# Side-chain chemistry of a minibinder against a tail fiber assembly protein

The site on this tail fiber assembly protein from Enterobacteriaceae posed a mixed chemical problem. A short polar loop ran between two helices, placing acidic side chains, hydroxyls and exposed backbone close to a patch of leucines. A 92-residue minibinder had to meet both kinds of surface.

Target sequence: SDLVALATADRDRRMAAVTIKINQLMEAQDDSDITATELLELSALREYRTKLRRMDLTAAPNINWPVYPKK

Starting binder: NAEDEAEIIRRIIRLIRLVPQQVYNNIRKIIRRRRRRRQNQPPPPPPGQNPDNPQGPQDPEFDEAVDLRLIQKIRTLLAEAYQQIRELLEEL

This is the structural model for those sequences.
């Protein structure tokens, strides 16, 4: 229970960080300033965020965190 | 190896999917801007813009320049995508 709560807080922190970056790239997209490299990055970050959102945290502390995408 | 080739192929497929979507979105922006001008609806001014300045957003030459800039962004995006796909194919 406490281990699951700690894992949930960790997942939420990771979710918040990646959401900030996704929003920055989406702002570039909305402004028609996004590059092909940034489109690939945005796609990869969305996949990473989906993996985070769908994690089974009841397996804490044995959690296989997805790897943050590299540029 | 086969895993490396699969990753290269996935990146090419993503570019083929994502870049045309972005080009379409940029074209839609140009179309919406032209419709707004036909309806005599000016774009909102940027913050701090003096409406008496003939080089501001209400200037027809400025509106044409913004549209041309959007077209150039489409060309740049397509050129970047072409170059990346060519480089990825060379790695195969």
């Amino acid at each position: 229970s406490d281990l699951v709560a700690l894992a949930t807080a960790d997942r939420d922190r990771r979710m918040a960080a990646v959401t900030i970056k996704i929003n920055q790239l989406m702002e570039a997209q909305d402004d028609s300033d996004i590059t092909a490299t940034e489109l690939l990055e945005l796609s990869a970050l969305r996949e990473y965020r989906t993996k985070l959102r769908r994690m089974d945290l009841t397996a804490a502390p044995n959690i296989n965190w997805p790897v943050y995408p590299k540029k | 190896n086969a895993e490396d080739e699969a990753e290269i192929i996935r990146r090419i497929i993503r570019l083929i999917r994502l870049v045309p979507q972005q080009v379409y979105n940029n074209i839609r922006k140009i179309i919406r801007r032209r419709r707004r001008r036909r309806q005599n609806q000016p774009p909102p001014p940027p913050p701090g813009q003096n409406p008496d300045n003939p080089q501001g957003p209400q200037d027809p030459e400025f509106d044409e320049a913004v549209d041309l800039r959007l077209i150039q962004k489409i060309r740049t995006l397509l050129a970047e995508a072409y170059q990346q796909i060519r480089e990825l194919l060379e790695e195969l």

No binder was made or assayed, and all structures and binding effects were computed. Each mutant was compared with the parent sequence, meaning the best design up to that point.

## 1. Gln22 and Leu77

Serine in place of Gln22 with tyrosine in place of Leu77 gave a much worse predicted binder. In the first helix, Gln22 had hydrogen-bonded to target Gln29 and rested against Ile34 and Leu39. In the second, Leu77 had covered target Thr35 and Ala36. The mutant had no reliable pose, so neither mutation could be singled out.

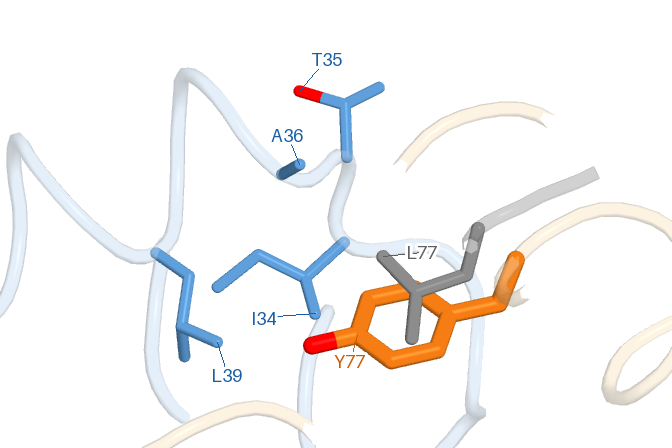
Tyrosine in place of Leu77 near target Ile34, Thr35, Ala36 and Leu39, with the old side chain gray, the new one orange and target residues blue. Here and below, any dashes link polar atoms that lie close in one sampled model; the text follows the consensus of the predictions, so the two can differ.

## 2. Val19 and Glu80

Threonine in place of Val19 and arginine in place of Glu80 probably left the binder holding far less tightly, according to the prediction. Val19 had only grazed target Ala36 and Leu39, whereas Glu80 had lain against Thr35 and hydrogen-bonded to the Ala36 backbone. No dependable pose emerged. Arginine may have been unable to replace a hydrogen-bond acceptor there.

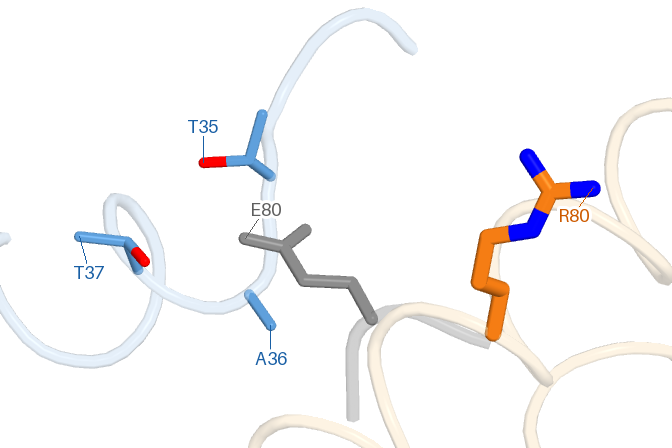
Arginine in place of Glu80, overlaid on the parent's pose beside target Thr35, Ala36 and Thr37.

## 3. Lys29 and Leu70

Threonine in place of both Lys29 and Leu70 was predicted to be roughly neutral for binding. Binder Lys29 had hydrogen-bonded to target Ser32 and the Asp30 backbone; both threonines merely brushed Ser32. Binder Lys73 lost its packing on Ser32, while Asn26 gained some and Arg11 reached target Leu40, perhaps in compensation. The parent was kept.

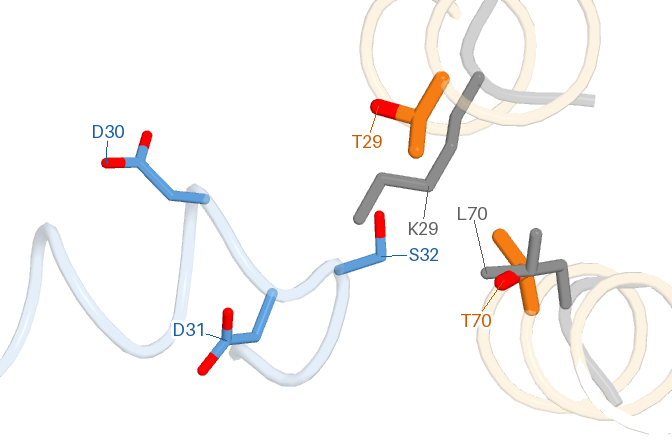
Threonine in place of Lys29 and Leu70, near target Asp30, Asp31 and Ser32.

## 4. Arg14 and Ala65

The binder with leucine in place of Arg14 and glutamate in place of Ala65 was expected to bind more avidly than the parent. Leu14 kept arginine's packing on target Leu40 but gave up its salt bridge to Glu47, and binder Gln22 slipped off Leu39. Position 65 had no stable contact either way. A nonpolar partner plausibly suited Leu40 better, although neither mutation was isolated. Both were carried forward.

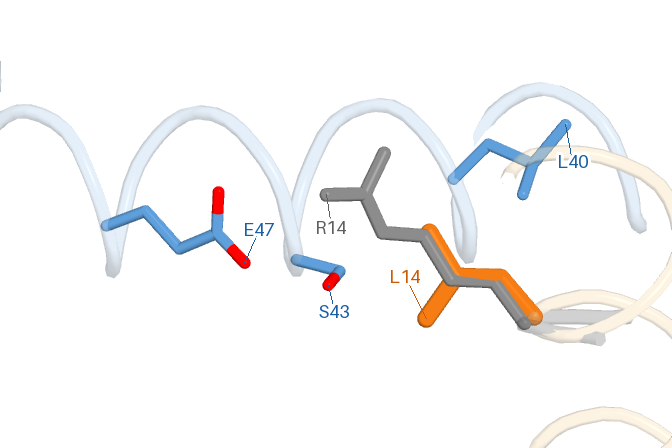
Leucine in place of Arg14, near target Leu40, Ser43 and Glu47.

## 5. Leu77 and Gln84

Asparagine in place of Leu77 with glutamate in place of Gln84 yielded a far poorer binder in the model. Asn77 hydrogen-bonded to the backbone of target Ile34 but no longer covered Thr35 and Ala36. Glu84 lost glutamine's hydrogen bond to target Thr37. One new polar contact apparently could not offset these losses.

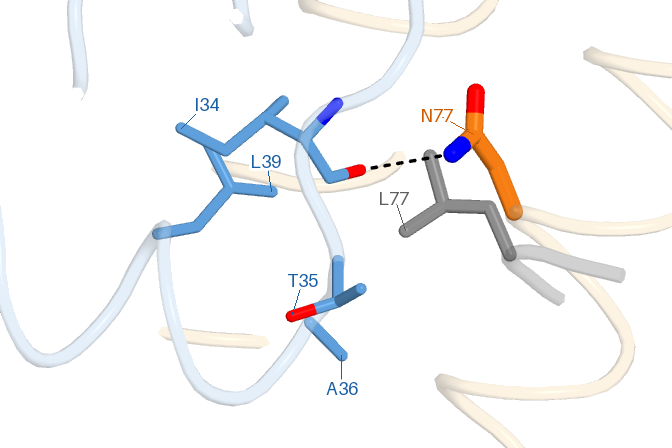
Asparagine in place of Leu77, near target Ile34, Thr35, Ala36 and Leu39.

## 6. Leu77 and Glu80

Valine in place of Leu77 and serine in place of Glu80 probably loosened the modelled binding. Valine reached target Thr35 but not Ala36. In this parent, Glu80 had packed against both and hydrogen-bonded to the Ala36 and Thr37 backbones and the Thr37 side chain; serine retained only the Ala36 bond. The shorter side chains seemed to lack reach, and contacts gained elsewhere did not make up for it.

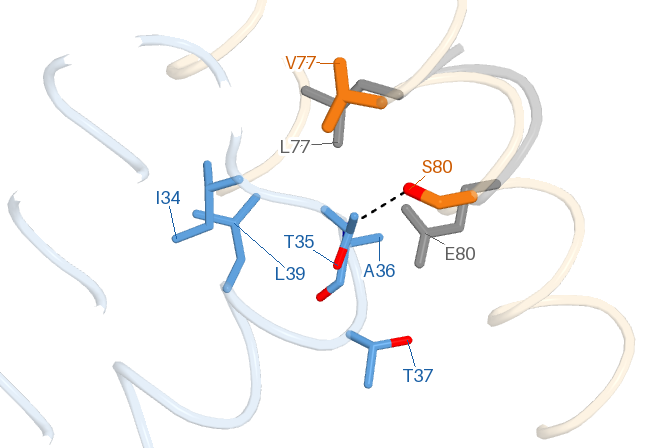
Valine in place of Leu77 and serine in place of Glu80, near target Ile34, Thr35, Ala36, Thr37 and Leu39.

## 7. Leu14 and Glu80

Isoleucine in place of Leu14 with arginine in place of Glu80 was computed to be highly detrimental to binding. No trustworthy pose remained. The change opposite target Leu40 was conservative, so suspicion fell on Arg80, shared with mutant 2. Backbone NH groups at the start of a helix, as around target Ala36, generally favor a carboxylate over a cation.

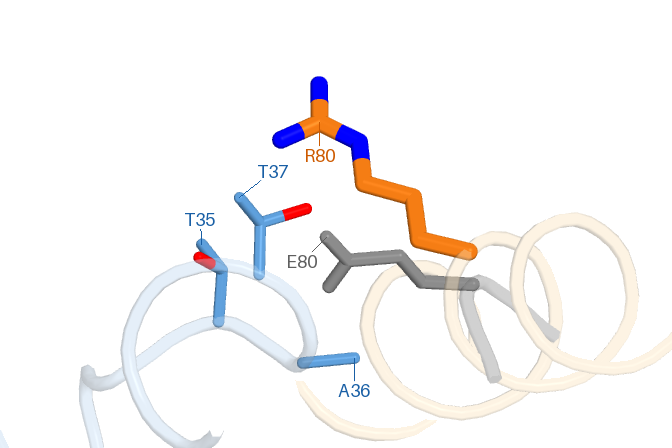
Arginine in place of Glu80, near target Thr35, Ala36 and Thr37.

## 8. Leu15 and Gln22

With methionine in place of Leu15 and asparagine in place of Gln22, the binder was expected to bind less avidly. Met15 kept leucine's contact with target Leu40 but lost Ala36. Asn22 settled against target Leu39, giving up Ile34 and the hydrogen bond to Gln29, possibly because its amide sat one carbon closer to the backbone.

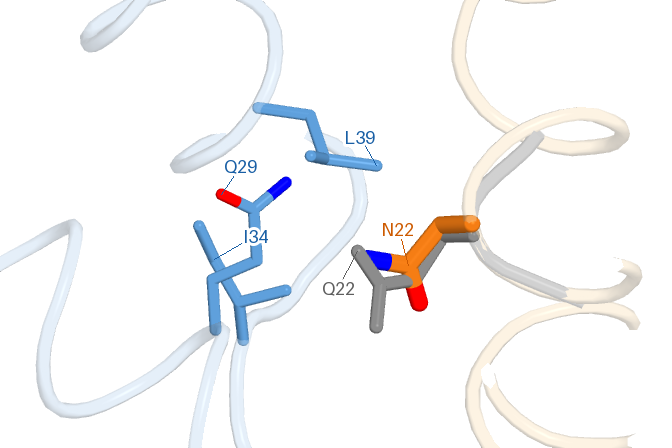
Asparagine in place of Gln22, near target Gln29, Ile34 and Leu39.

## 9. Arg10 and Ala81

Lysine in place of Arg10 with proline in place of Ala81 made a much worse predicted binder. The original residues had scarcely reached target Glu47 and Ala36, respectively, so their contacts did not explain the loss of a credible pose. Proline may have distorted the second helix next to binder Glu80.

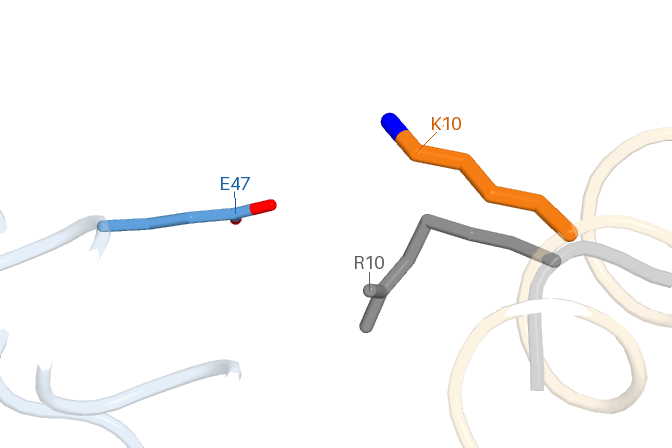
Lysine in place of Arg10, overlaid on the parent's pose beside target Glu47.

## 10. Leu18 and Leu77

Isoleucine in place of Leu18 and tyrosine in place of Leu77 probably left the modelled complex far weaker. Ile18 still lay against target Leu39. Tyr77 left Thr35 and Ala36 to contact Asp33, hydrogen-bonding to it and to the Ser32 backbone. Binder Gln22, Asn26 and Lys29 lost hydrogen bonds to target Gln29, Ser32 and Asp30, respectively, suggesting that the bulky ring disturbed the fit.

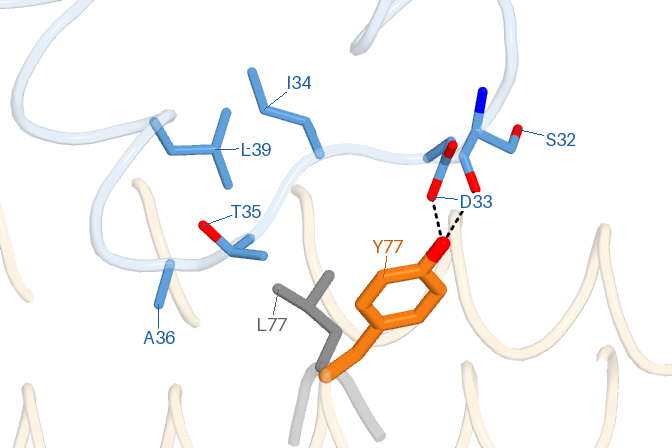
Tyrosine in place of Leu77, near target Ser32, Asp33, Ile34, Thr35, Ala36 and Leu39.

## 11. Asn25 and Ile31

Arginine in place of Asn25 with glutamate in place of Ile31 was predicted to benefit binding. Neither original residue had held a steady contact. The longer Arg25 reached target Gln29, and binder Gln22 regained Leu39, while Glu31 made no lasting contact. The wider interface offered a plausible reason, though Glu31 could have helped indirectly. This mutant became the parent sequence.

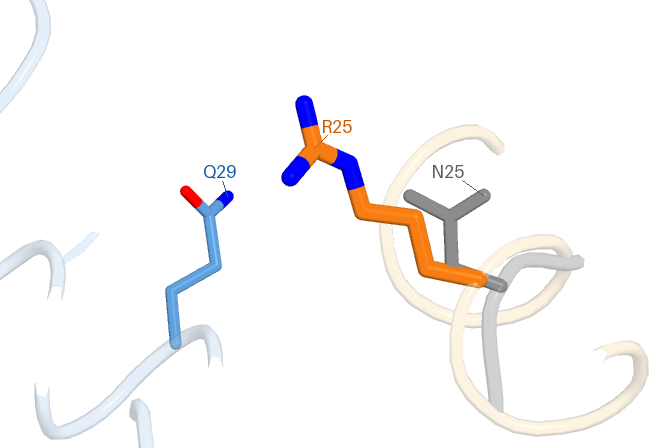
Arginine in place of Asn25, beside target Gln29.

## 12. Lys29 and Glu80

The binder with phenylalanine in place of Lys29 and alanine in place of Glu80 was expected to bind far less avidly. Phe29 only skimmed target Ser32, and Ala80 kept none of glutamate's contacts. Since mutant 3 had tolerated losing the Lys29 hydrogen bonds, removal of the carboxylate was the likelier cause.

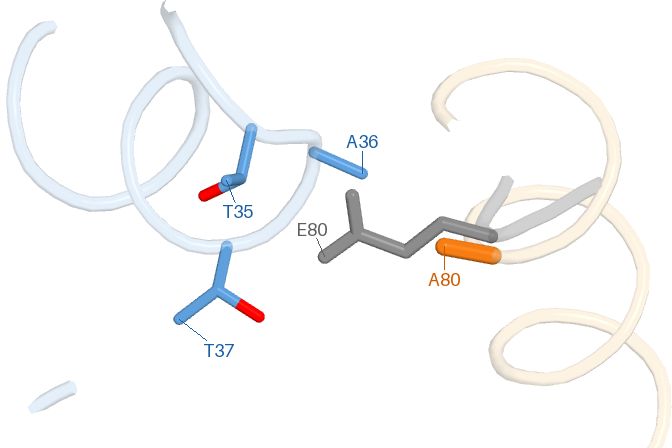
Alanine in place of Glu80, near target Thr35, Ala36 and Thr37.

## 13. Leu70 and Thr76

Arginine in place of Leu70 with aspartate in place of Thr76 brought little change in predicted binding. Arg70 turned a glancing contact with target Ser32 into packing and a hydrogen bond, but binder Lys29 lost its own bond to that serine, so the effects may have cancelled. Position 76 remained without a steady partner. The parent stood.

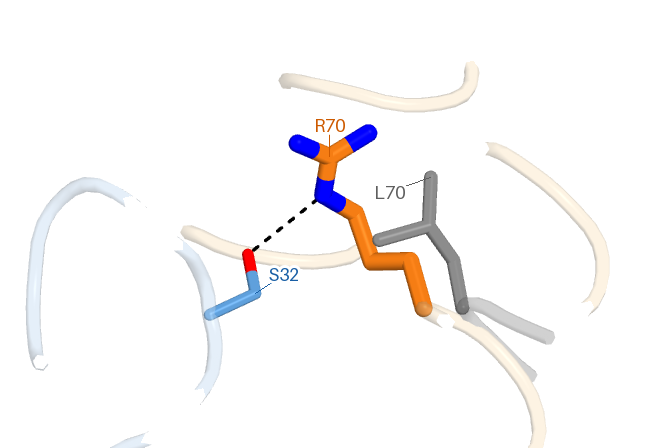
Arginine in place of Leu70, beside target Ser32.

## 14. Asn26 and Glu61

Aspartate in place of Asn26 and alanine in place of Glu61 probably left the modelled binding about as tight. The similarly shaped Asp26 kept the hydrogen bond to target Ser32 and added packing, while position 61 had no steady contact. Binder Gln22 gained a bond to the target Gln29 backbone, but Lys73 lost Ser32 and its salt bridge to Asp33. Neither mutation was retained.

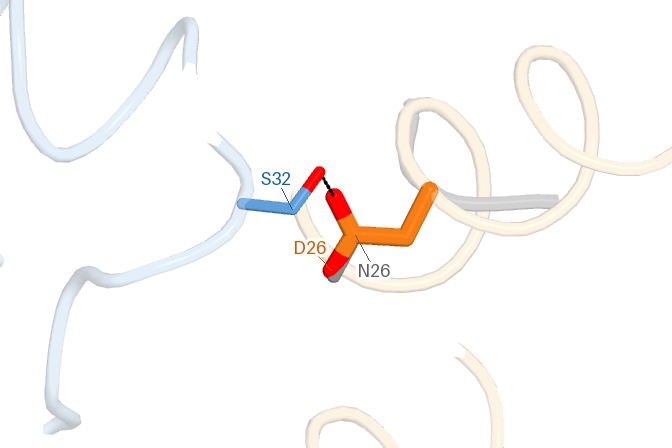
Aspartate in place of Asn26, beside target Ser32.

## 15. Gln22 and Glu80

Isoleucine in place of Gln22 with leucine in place of Glu80 was predicted to be severely detrimental. No reliable pose was found. These hydrocarbon side chains could not reproduce the hydrogen bonds to target Gln29, Ala36 and Thr37, which suggested that bulk alone was insufficient.

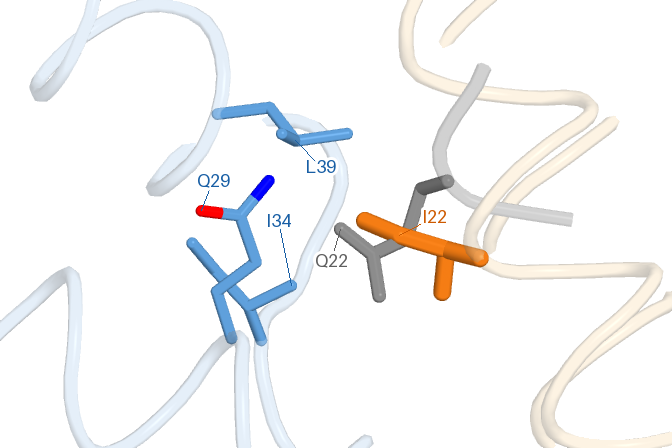
Isoleucine in place of Gln22, near target Gln29, Ile34 and Leu39.

## 16. Arg69 and Gln84

With lysine in place of Arg69 and isoleucine in place of Gln84, the binder was expected to bind about as avidly as the parent, which was kept. Position 69 had no stable contact. Ile84 exchanged the hydrogen bond to target Thr37 for packing on Ala36. That bond therefore seemed replaceable, pointing toward Asn77 or the charge of Glu84 in mutant 5.

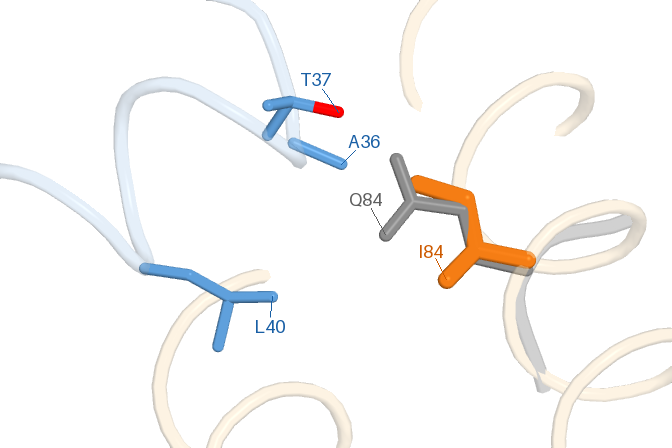
Isoleucine in place of Gln84, near target Ala36, Thr37 and Leu40.

## 17. Leu18 and Lys29

Tyrosine in place of Leu18 with leucine in place of Lys29 produced a far worse predicted binder. Tyr18 lost close packing on target Leu39, and Leu29 lost the bonds to Asp30 and Ser32, although binder Arg10 gained a salt bridge to Glu47. Given mutant 3, a poorly fitting ring at position 18 was the more plausible cause.

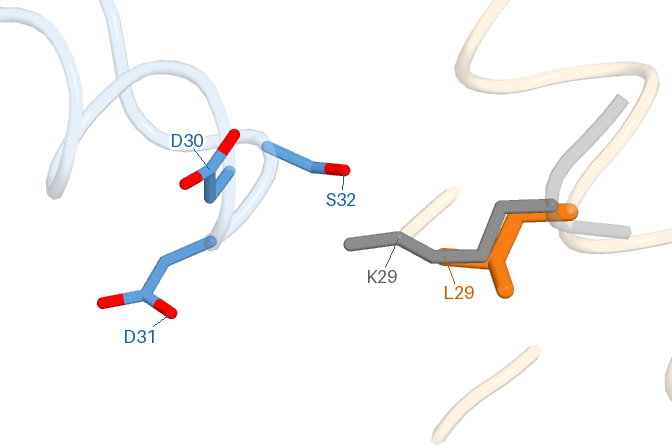
Leucine in place of Lys29, near target Asp30, Asp31 and Ser32.

## 18. Val19 and Glu80

Serine in place of Val19 and lysine in place of Glu80 probably left the binder gripping much less tightly in the model. Like valine, Ser19 only grazed target Ala36 and Leu39, though binder Gln22 lost Leu39. Lys80 held no steady contact, consistent with a need for an acceptor there.

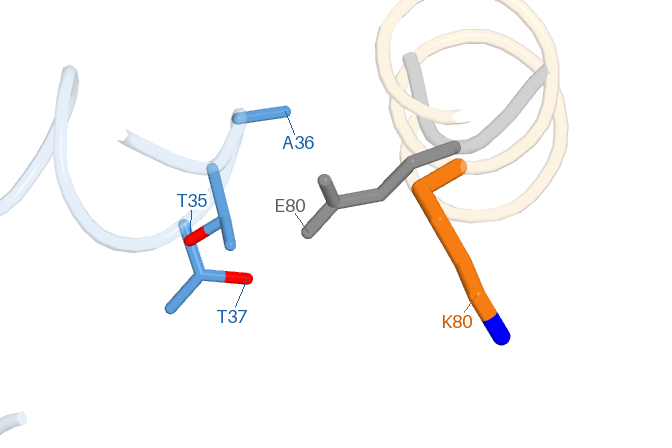
Lysine in place of Glu80, near target Thr35, Ala36 and Thr37.

## 19. Lys29 and Leu77

Proline in place of Lys29 with glutamate in place of Leu77 was computed to be strongly detrimental to binding. The mutant had no credible pose. Proline could have disrupted the first helix, while glutamate put a charge where leucine had covered target Thr35 and Ala36, near the acidic Asp33.

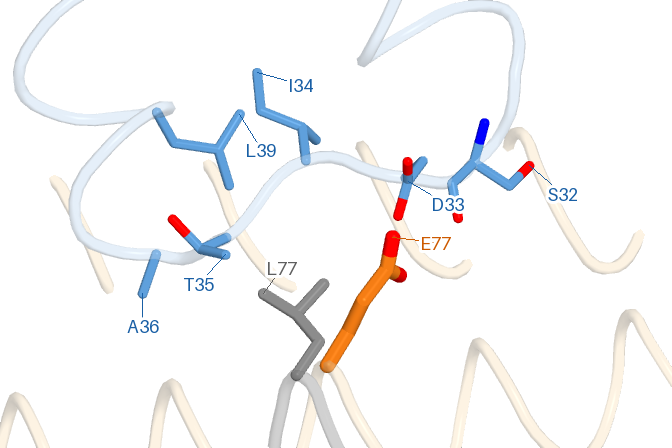
Glutamate in place of Leu77, near target Ser32, Asp33, Ile34, Thr35, Ala36 and Leu39.

## What the predictions favored

Mutant 11 was the best design overall, carrying Leu14, Arg25, Glu31 and Glu65. It had a confidently modelled interface and was predicted to bind far better than the start.

Final binder: NAEDEAEIIRRIILLIRLVPQQVYRNIRKIERRRRRRRQNQPPPPPPGQNPDNPQGPQDPEFDEEVDLRLIQKIRTLLAEAYQQIRELLEEL

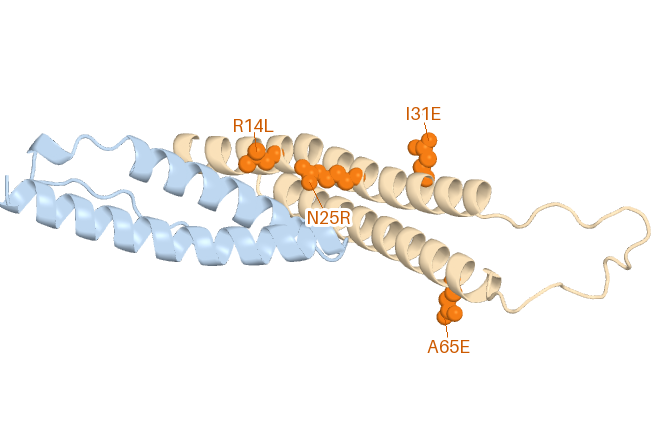
The final complex, with the target pale blue, the binder pale orange and side chains differing from the start as orange spheres.

Mutations always came in pairs, so preferences at single positions were inferences. The predictions favored binder Glu80 as an acceptor for target Ala36 and Thr37, Leu77 over Thr35 and Ala36, and Gln22 spanning Gln29, Ile34 and Leu39. Every mutant altered at one of these positions fared worse. They also favored leucines at binder positions 14, 15 and 18 against target Leu39 and Leu40, and the long Arg25 against Gln29.

Binder positions 26, 29, 70 and 73, around target Ser32, appeared to tolerate some exchange of polar contacts, and position 84 accepted glutamine or isoleucine. The predictions argued against cationic, nonpolar or short side chains at 80, against shorter ones at 22, against polar or smaller ones at 77, against aromatic rings at 18 and 77, and against proline within either helix.